Reading a minibinder interface on a Corynebacterium histidine kinase

The target is a histidine kinase from Corynebacterium, possibly just one domain of it. The site combines a loop, a strand and a neighboring helix, with both aromatic and charged side chains. Every structure and binding effect here is a computed prediction, not a measurement.

Target sequence: MQVPEESDTPPLSVQRVRRVLSARQIEYLTAESGDTGVEFDEVTCWISVGADVLTIRADWPGTLPIERLEDVRTLLRRWHAEHYWPTASFGVRDDGSVTVSAQCAYDFESGAADRQIDSAAAMSCAKINELFREVSGL

Starting binder: SREKKLPIARDMFEFYKKRLEEKGSEDVEELSEEMLKKFLEAVDDSDNIQDLYDKLPEIGEEFLSQ

Here is the predicted structure of the unmutated complex.
């Protein structure tokens, strides 16, 4: 029996993400959630597959005191005016410390080629690292 | 729409331009101008955002491979 014509952009899956990383000889972590983590400097970028969406997210490893909240807000506003990826947000913990997180999302409704997965992961990690360097410079 | 496509193309262009610089390519500015032109053509030629995710990396990798 002939398998139906395979798509140039097969469905997204966790196994495909991991296979792409392995082909690049990139070691990855696995979380209890099933997400795949790639370490980049002091940051772990977590890659999630949900339905047809590839999501790469990370948390900035530092914090800032509440007095810096307006500086963070200003930085993120400027970042979003200048960049499509990542989408960044801040949080305030109960002790008043300010946190920053970042996320990239890629809608692969029609599937994705291996090179598209590879490019999305590489670009997302680089852009997140760029944002986090700016945050660290505050 | 073009409004949604341009920010994506800008971010991808910046990513590949940085890779050209990191590679130590000579004439980065000239190559970047050529790459940008092809990115903008791809924006206008693409059917949707998914199409950009296919076309733009292909263009960017072509420039990196030279």
């Amino acid at each position: 029996m002939q398998v139906p014509e395979e798509s140039d952009t097969p469905p997204l899956s966790v196994q495909r993400v991991r296979r792409v990383l392995s082909a690049r000889q990139i070691e990855y972590l696995t979380a209890e959630s099933g997400d795949t983590g790639v370490e980049f400097d002091e940051v772990t970028c977590w890659i999630s597959v949900g339905a047809d969406v590839l999501t790469i997210r990370a948390d900035w490893p530092g914090t800032l005191p509440i007095e810096r909240l307006e500086d963070v807000r200003t930085l993120l506003r400027r970042w979003h005016a200048e960049h499509y990826w990542p989408t960044a947000s801040f949080g305030v913990r109960d002790d008043g410390s300010v946190t920053v997180s970042a996320q990239c999302a890629y809608d692969f409704e029609s599937g994705a080629a291996d090179r598209q997965i590879d490019s999305a992961a590489a670009m997302s990690c680089a852009k997140i690292n760029e944002l986090f360097r700016e945050v660290s410079g505050l | 729409s073009r409004e949604k496509k341009l920010p994506i193309a800008r971010d991808m262009f910046e990513f590949y331009k940085k890779r050209l610089e990191e590679k130590g390519s000579e004439d980065v500015e000239e190559l970047s101008e050529e790459m940008l032109k092809k990115f903008l053509e791809a924006v206008d030629d693409s059917d949707n955002i998914q199409d950009l995710y296919d076309k733009l990396p292909e263009i960017g990798e072509e420039f990196l491979s030279q």

The binder has 66 residues and meets the target with its first and third helices. Substitutions are always in the binder, and the residues they touch are the target's. Each candidate is built on and compared with the incumbent, the best design so far.

The first candidate changes Ile8 to Met and Asp54 to Glu. Ile8 rests on Tyr84 and Trp85, while Asp54 forms a salt bridge with Arg115 and touches Gln116. Predicted affinity rises, making this the incumbent. Met8 keeps both aromatic partners, whereas Glu54 loses the bridge and only grazes Gln116. Flexible methionine may fit the rings better, though neither substitution is tested alone.

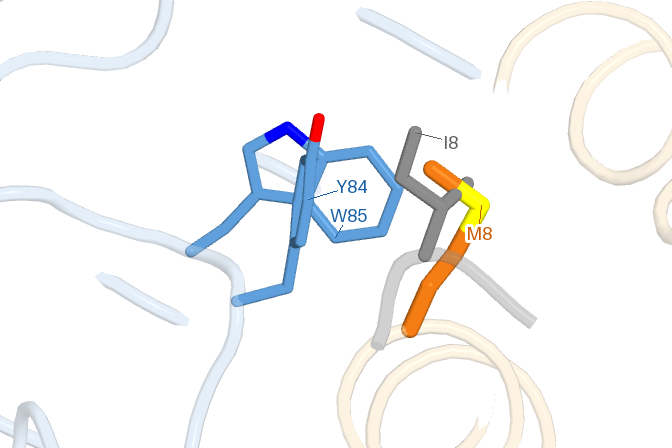
Ile8 to Met beside Tyr84 and Trp85, with the old side chain gray, the new one orange and target residues blue. Here and below, any dashes link polar atoms that lie close in one sampled model; the text counts only contacts that most of the models share.

Next come Pro7 to Ser and Arg19 to Asp. Pro7 touches His83 and Tyr84, and Arg19 sits near the target's like-charged Arg24. Computed affinity seems about the same, so the incumbent stays. Ser7 hydrogen bonds to the Tyr84 backbone and Asp19 has no steady partner, so removing the apparent repulsion brings no net gain here.

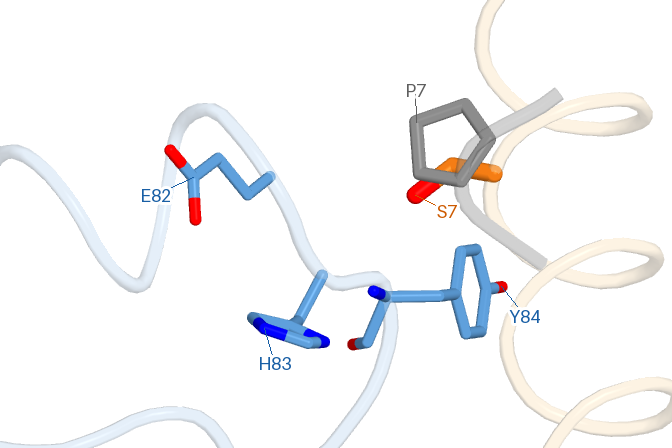
Pro7 to Ser, with the target's Glu82, His83 and Tyr84.

Ile49 to Glu and Pro57 to Glu alter the third helix, where Ile49 lies against Tyr84 and Pro57 hardly reaches Ser119. Under this pair, predicted binding is far better, and both are kept. Glu49 adds a hydrogen bond to Tyr84. Glu57 leans on Gln116 and takes over an Arg115 salt bridge from the binder's Glu58. Either could help, as could removing a proline from a helix.

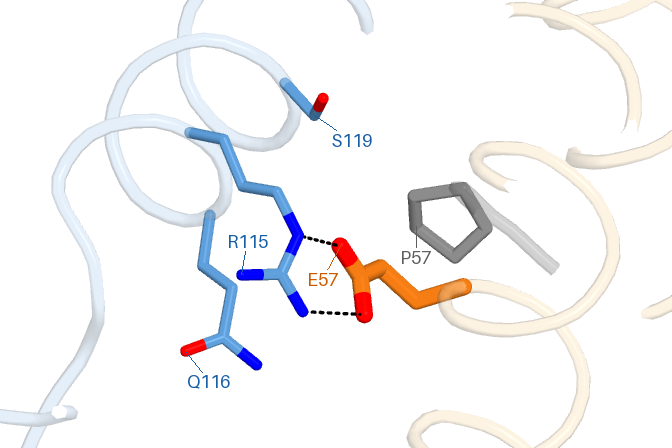
Pro57 to Glu, with Arg115, Gln116 and Ser119.

Now take Tyr16 to Arg and Tyr53 to Glu. Tyr16 brushes Ser119, and Tyr53 nestles against Trp85, Tyr106 and Phe108. The pair is expected to weaken binding greatly and is dropped. Arg16 still only brushes Ser119, but Glu53 retains just Tyr106. Swapping a ring for a charge in this aromatic pocket is the likely cost.

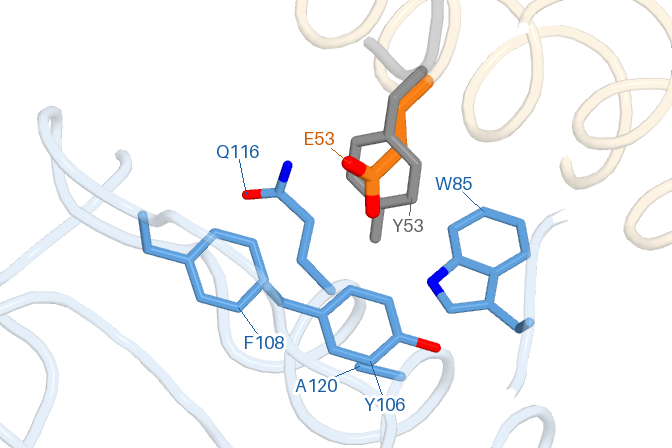
Tyr53 to Glu among Trp85, Tyr106 and Phe108.

Another candidate changes the same tyrosines, Tyr16 to Phe and Tyr53 to Phe, plus Lys55 to Met, where the lysine has no steady contact. It is modelled to bind about as before and is not kept. Phe53 holds the aromatic partners and adds Ala120 and Met123, while Phe16 and Met55 make no lasting contact. The pocket apparently does not need the hydroxyl.

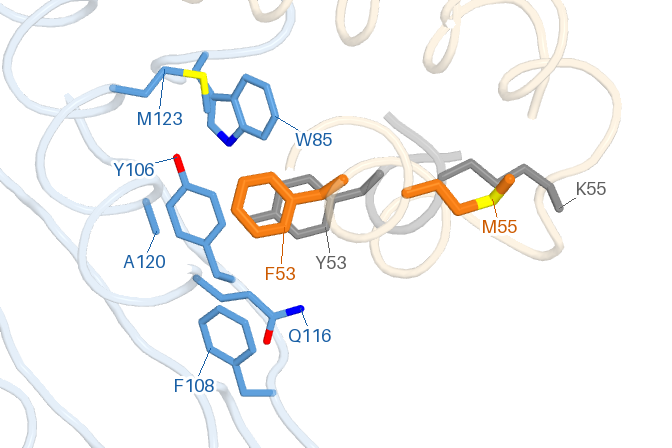
Tyr53 to Phe and Lys55 to Met, with Trp85, Tyr106, Phe108, Ala120 and Met123.

Lys4 to Arg and Ile59 to Val involve a residue lying on Tyr84 and one without a steady target partner. This binder is predicted to stick about as well as the incumbent, which remains. Arg4 keeps Tyr84 and hydrogen bonds to the His80 backbone, and Val59 stays uninvolved. Both conservative changes seem tolerated.

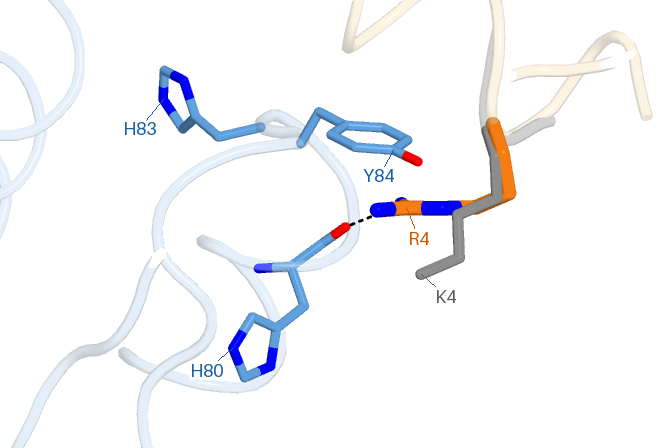
Lys4 to Arg near His80, His83 and Tyr84.

Pro7 to Ile is then combined with Tyr53 to Phe and Lys55 to Met. Pro7 now touches Glu82, His83 and Tyr84, Tyr53 sits in its pocket, and Lys55 lacks a partner. Modelled affinity rises, and all three carry forward. Ile7 covers His83 and Tyr84, and Phe53 again reaches Ala120 and Met123. Since the latter two substitutions gave no gain alongside Phe16, the difference could be Ile7, retaining Tyr16, or both.

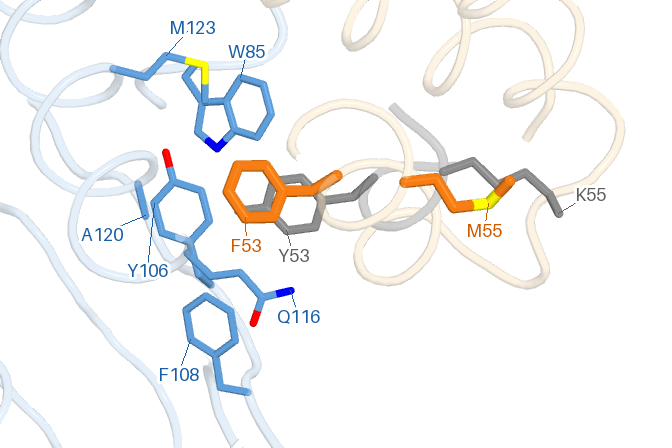
Tyr53 to Phe and Lys55 to Met, with Trp85, Tyr106, Phe108, Ala120 and Met123.

Consider Met12 to Tyr with Glu57 to Asp. Met12 touches Trp85 and Met123. Glu57 lies along Arg115, Gln116 and Ser119, with a salt bridge to the arginine and a hydrogen bond to the serine. Predicted affinity is far lower, so the incumbent stands. Asp57 keeps the polar bonds but loses the packing. Tyr12 keeps its partners, yet its bulk may be why the binder's Phe53 loses Ala120 and Met123.

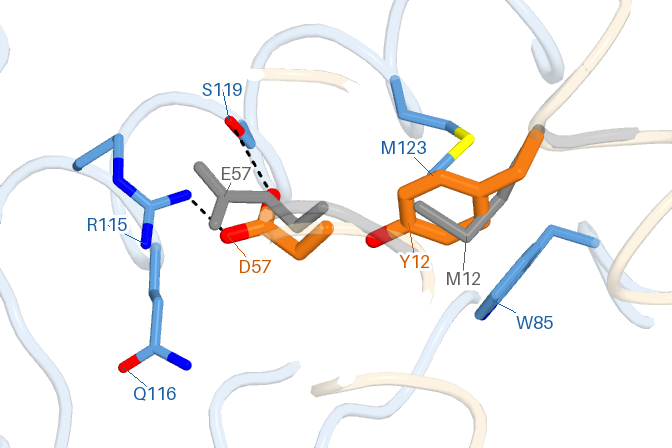
Glu57 to Asp and Met12 to Tyr, with Trp85, Arg115, Gln116, Ser119 and Met123.

Gln50 to His comes with Glu54 to Asp. Gln50 rests on Asp107 and hydrogen bonds to its backbone, while Glu54 skims Phe108 and Gln116. With these changes, computed binding is much worse, and they are discarded. His50 preserves the Asp107 contacts and Asp54 still skims Gln116. Some first-helix contacts disappear, but the local changes do not explain so large a drop.

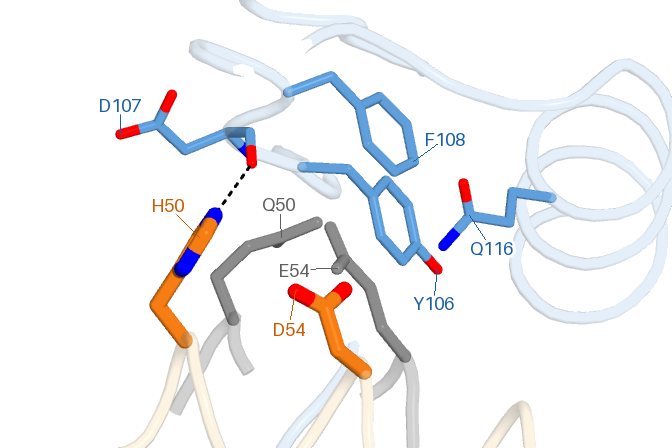
Gln50 to His and Glu54 to Asp, with Tyr106, Asp107, Phe108 and Gln116.

The next candidate has Arg10 to Tyr, Glu49 to Leu and Glu54 to Arg. Arg10 hydrogen bonds to the Glu82 backbone, Glu49 hydrogen bonds to Tyr84, and Glu54 is peripheral. The set is expected to weaken binding and is not kept. Tyr10 has no steady contact, Leu49 touches Tyr84 without the bond, and Arg54 just grazes Gln116. The lost hydrogen bonds are plausible causes.

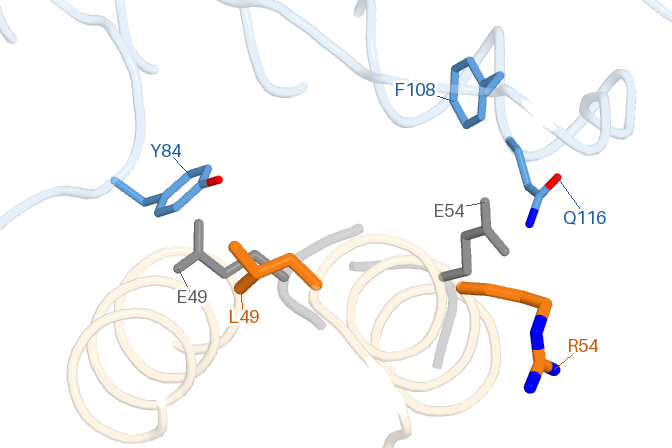
Glu54 to Arg and Glu49 to Leu, with Tyr84, Phe108 and Gln116.

Asp11 to Ser and Glu57 to Val replace two acids. Asp11 hydrogen bonds to His83 and the backbone of Tyr84 and Trp85, and pairs with Lys127; Glu57 pairs with Arg115. The variant is predicted to bind about as before, leaving the incumbent in place. Ser11 keeps the Tyr84 backbone bond, and Val57 still covers Arg115, Gln116 and Ser119. The binder's Glu14 picks up Lys127 and its Tyr16 bonds to Ser119, perhaps compensating. Packing at 57 may matter more than charge.

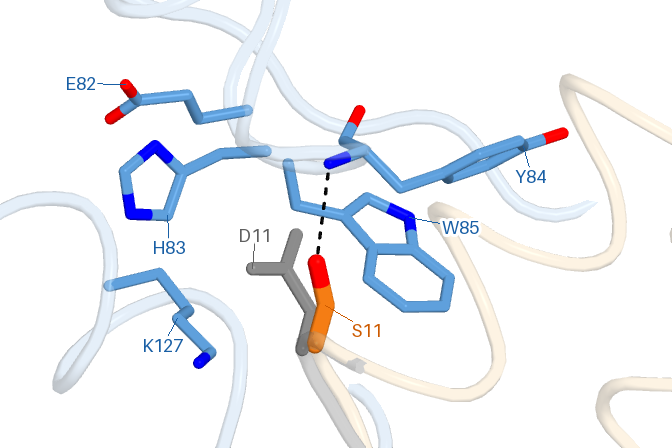
Asp11 to Ser, with His83, Tyr84, Trp85 and Lys127.

Then come Phe53 to Ala and Glu61 to Ala. Phe53 fills the aromatic pocket, and Glu61 touches Arg115 and hydrogen bonds to Ser119. This binder is modelled to stick far worse than the incumbent and is dropped. Ala53 loses all steady contact, and Ala61 keeps only Arg115. The emptied pocket is probably the main cost, though the lost bond may contribute.

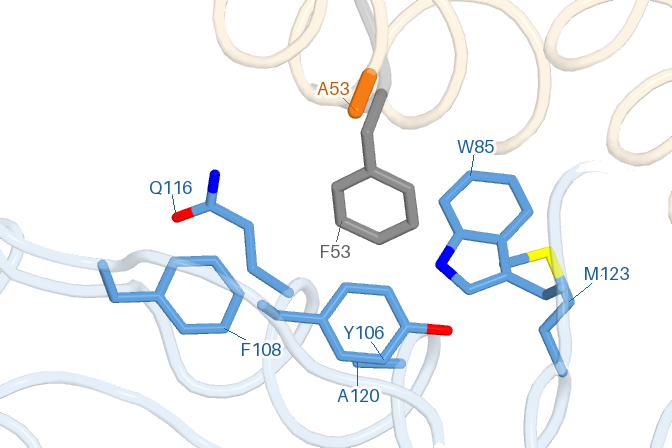
Phe53 to Ala, with Trp85, Tyr106, Phe108, Ala120 and Met123.

Phe15 to Leu joins Glu57 to Met and Glu58 to Phe. Phe15 covers Ala122, Met123 and Ala126, Glu57 bridges to Arg115, and Glu58 barely reaches that arginine. Predicted affinity falls sharply, so the incumbent stays. The binder shifts position: Leu15 meets Ser119 and Met123, Met57 meets Phe108 and Gln116, and Phe58 meets the target's Met1 and Pro4. The new hydrophobic groups may favor a poorer pose.

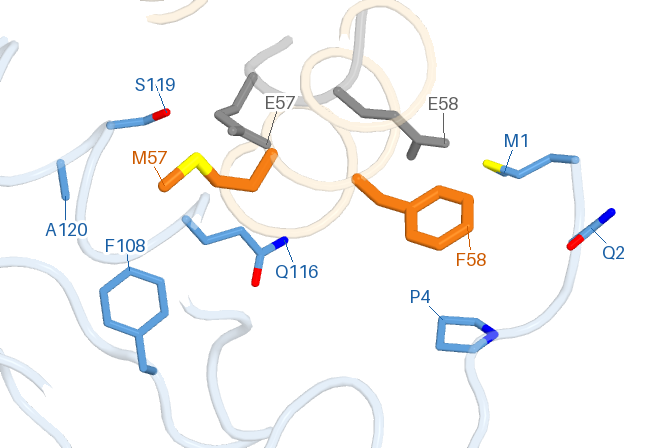
Glu57 to Met and Glu58 to Phe, with the target's Met1, Pro4, Phe108 and Gln116.

Another set is Met8 to Glu, Arg10 to Gln and Glu61 to Lys, whose old partners are, respectively, Tyr84 and Trp85, Glu82, and Arg115 and Ser119. Computed affinity appears far lower, and none is retained. Glu8 gains a Lys127 salt bridge but leaves Tyr84, Gln10 loses Glu82, and Lys61 puts positive charge beside Arg115. Lost packing and repulsion could both be responsible.

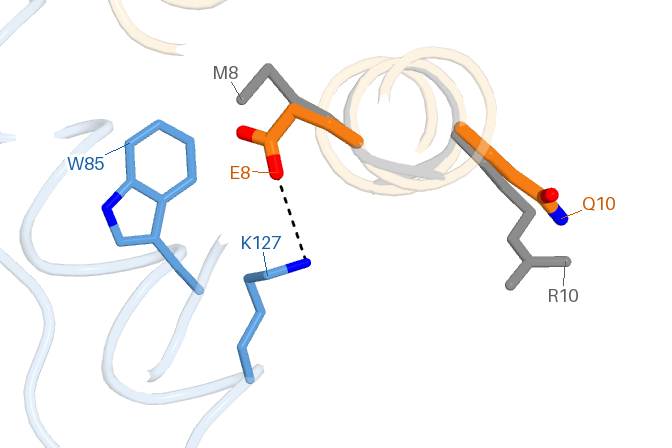
Met8 to Glu and Arg10 to Gln, with Trp85 and Lys127 and the old binder laid onto the new pose.

Arg10 to His, Met12 to Ile and Phe15 to Leu all fall in the first helix. Arg10 holds Glu82, Met12 touches Trp85 and Met123, and Phe15 spans Ala122, Met123 and Ala126. Under these substitutions, predicted binding is worse, and the incumbent remains. His10 hardly reaches Glu82, Ile12 keeps its partners, and Leu15 touches Met123 and Lys127. Leucine may cover the flat alanine patch less well than a ring.

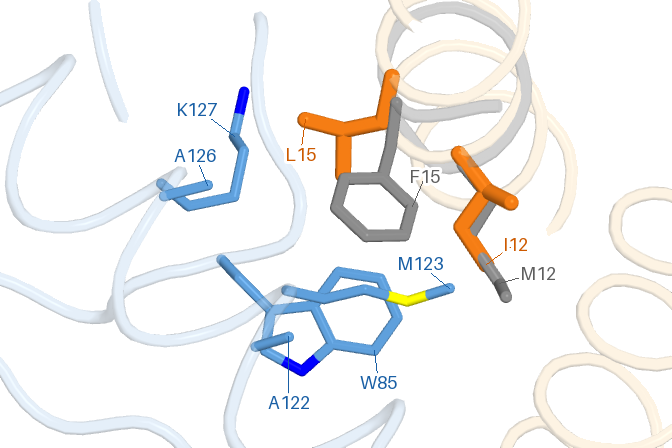
Phe15 to Leu and Met12 to Ile, with Trp85, Ala122, Met123, Ala126 and Lys127.

Phe15 to Trp and Phe53 to Trp enlarge the rings on that patch and in the aromatic pocket. They are expected to leave binding about as is and are not adopted. Trp15 keeps the same partners, while Trp53 trades Met123 for Gln116 and Ser119. Both sites seem to accept a larger ring.

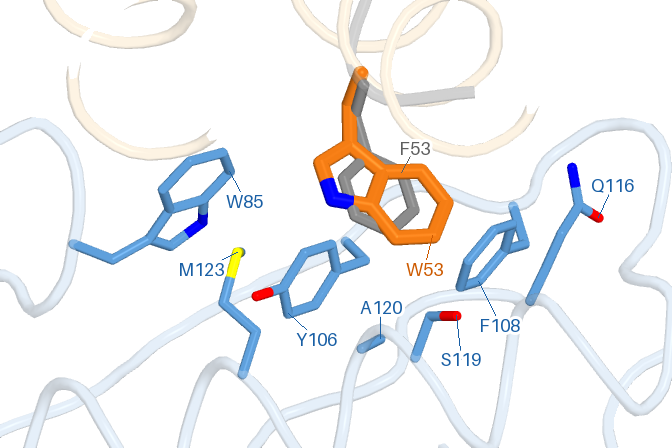
Phe53 to Trp, with Trp85, Tyr106, Phe108, Gln116, Ser119 and Ala120.

Met8 to Ser and Arg19 to Thr replace a residue resting on Tyr84 and Trp85 and one near the target's Arg24. The variant is predicted to bind far more loosely and is set aside. Its placement is too uncertain to read contacts. Since losing Arg19 was tolerated earlier, the missing methionine is the likelier cause.

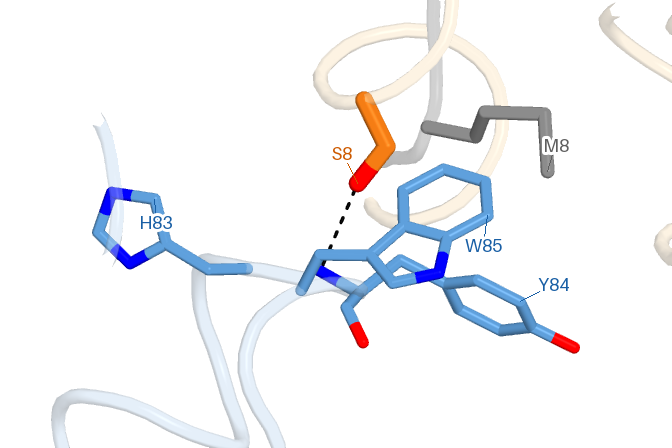
Met8 to Ser near His83, Tyr84 and Trp85.

Glu49 to Ile and Gln50 to Trp replace hydrogen bond partners of Tyr84 and the Asp107 backbone. This binder is modelled to stick far worse than the incumbent and is not kept. The pose moves, putting Ile49 on Trp85 and Trp50 against Tyr106, Phe108 and Gln116. Both bonds are gone, and the bulky tryptophan may be displacing the helix.

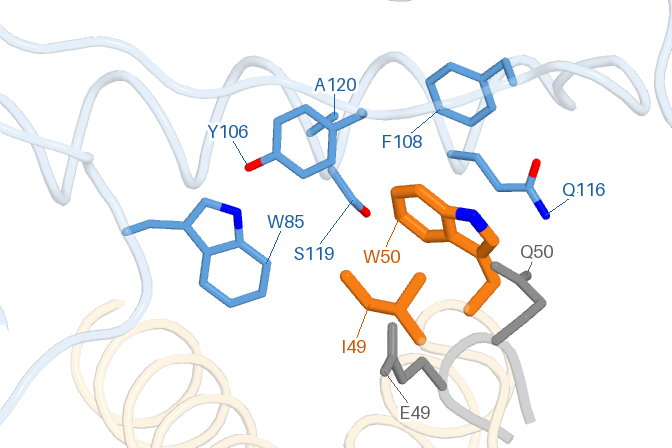
Gln50 to Trp and Glu49 to Ile, with Trp85, Tyr106, Phe108 and Gln116 and the old binder laid onto the new pose.

The overall best therefore carries Ile7, Met8, Glu49, Phe53, Glu54, Met55 and Glu57. It is predicted to bind far better than the start, with a confidently modelled interface.

Final binder: SREKKLIMARDMFEFYKKRLEEKGSEDVEELSEEMLKKFLEAVDDSDNEQDLFEMLEEIGEEFLSQ

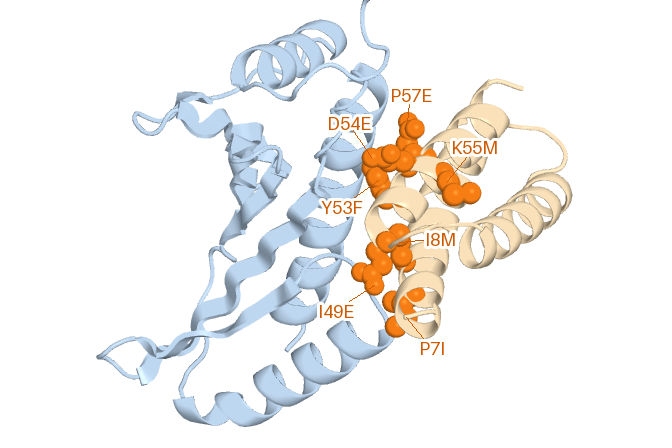
The final complex, with the target pale blue, the binder pale orange and side chains that differ from the start as orange spheres.

Most substitutions come in groups, so lessons about single positions are inferences. The predictions favor an aromatic at binder position 53 in the Trp85, Tyr106 and Phe108 pocket, and another at 15 over Ala122, Met123 and Ala126. They favor hydrophobic side chains at 7 and 8 against the His83 to Trp85 loop, and methionine at 12 between Trp85 and Met123.

Around that core, they favor Arg10, Glu49 and Gln50 hydrogen bonding to Glu82, Tyr84 and Asp107, and a side chain at 57 that packs along Arg115, Gln116 and Ser119, as glutamate or valine does. Avoid small or charged residues at 8 and 53, added bulk at 12 and 50, aspartate at 57, and positive charge at 61 beside Arg115.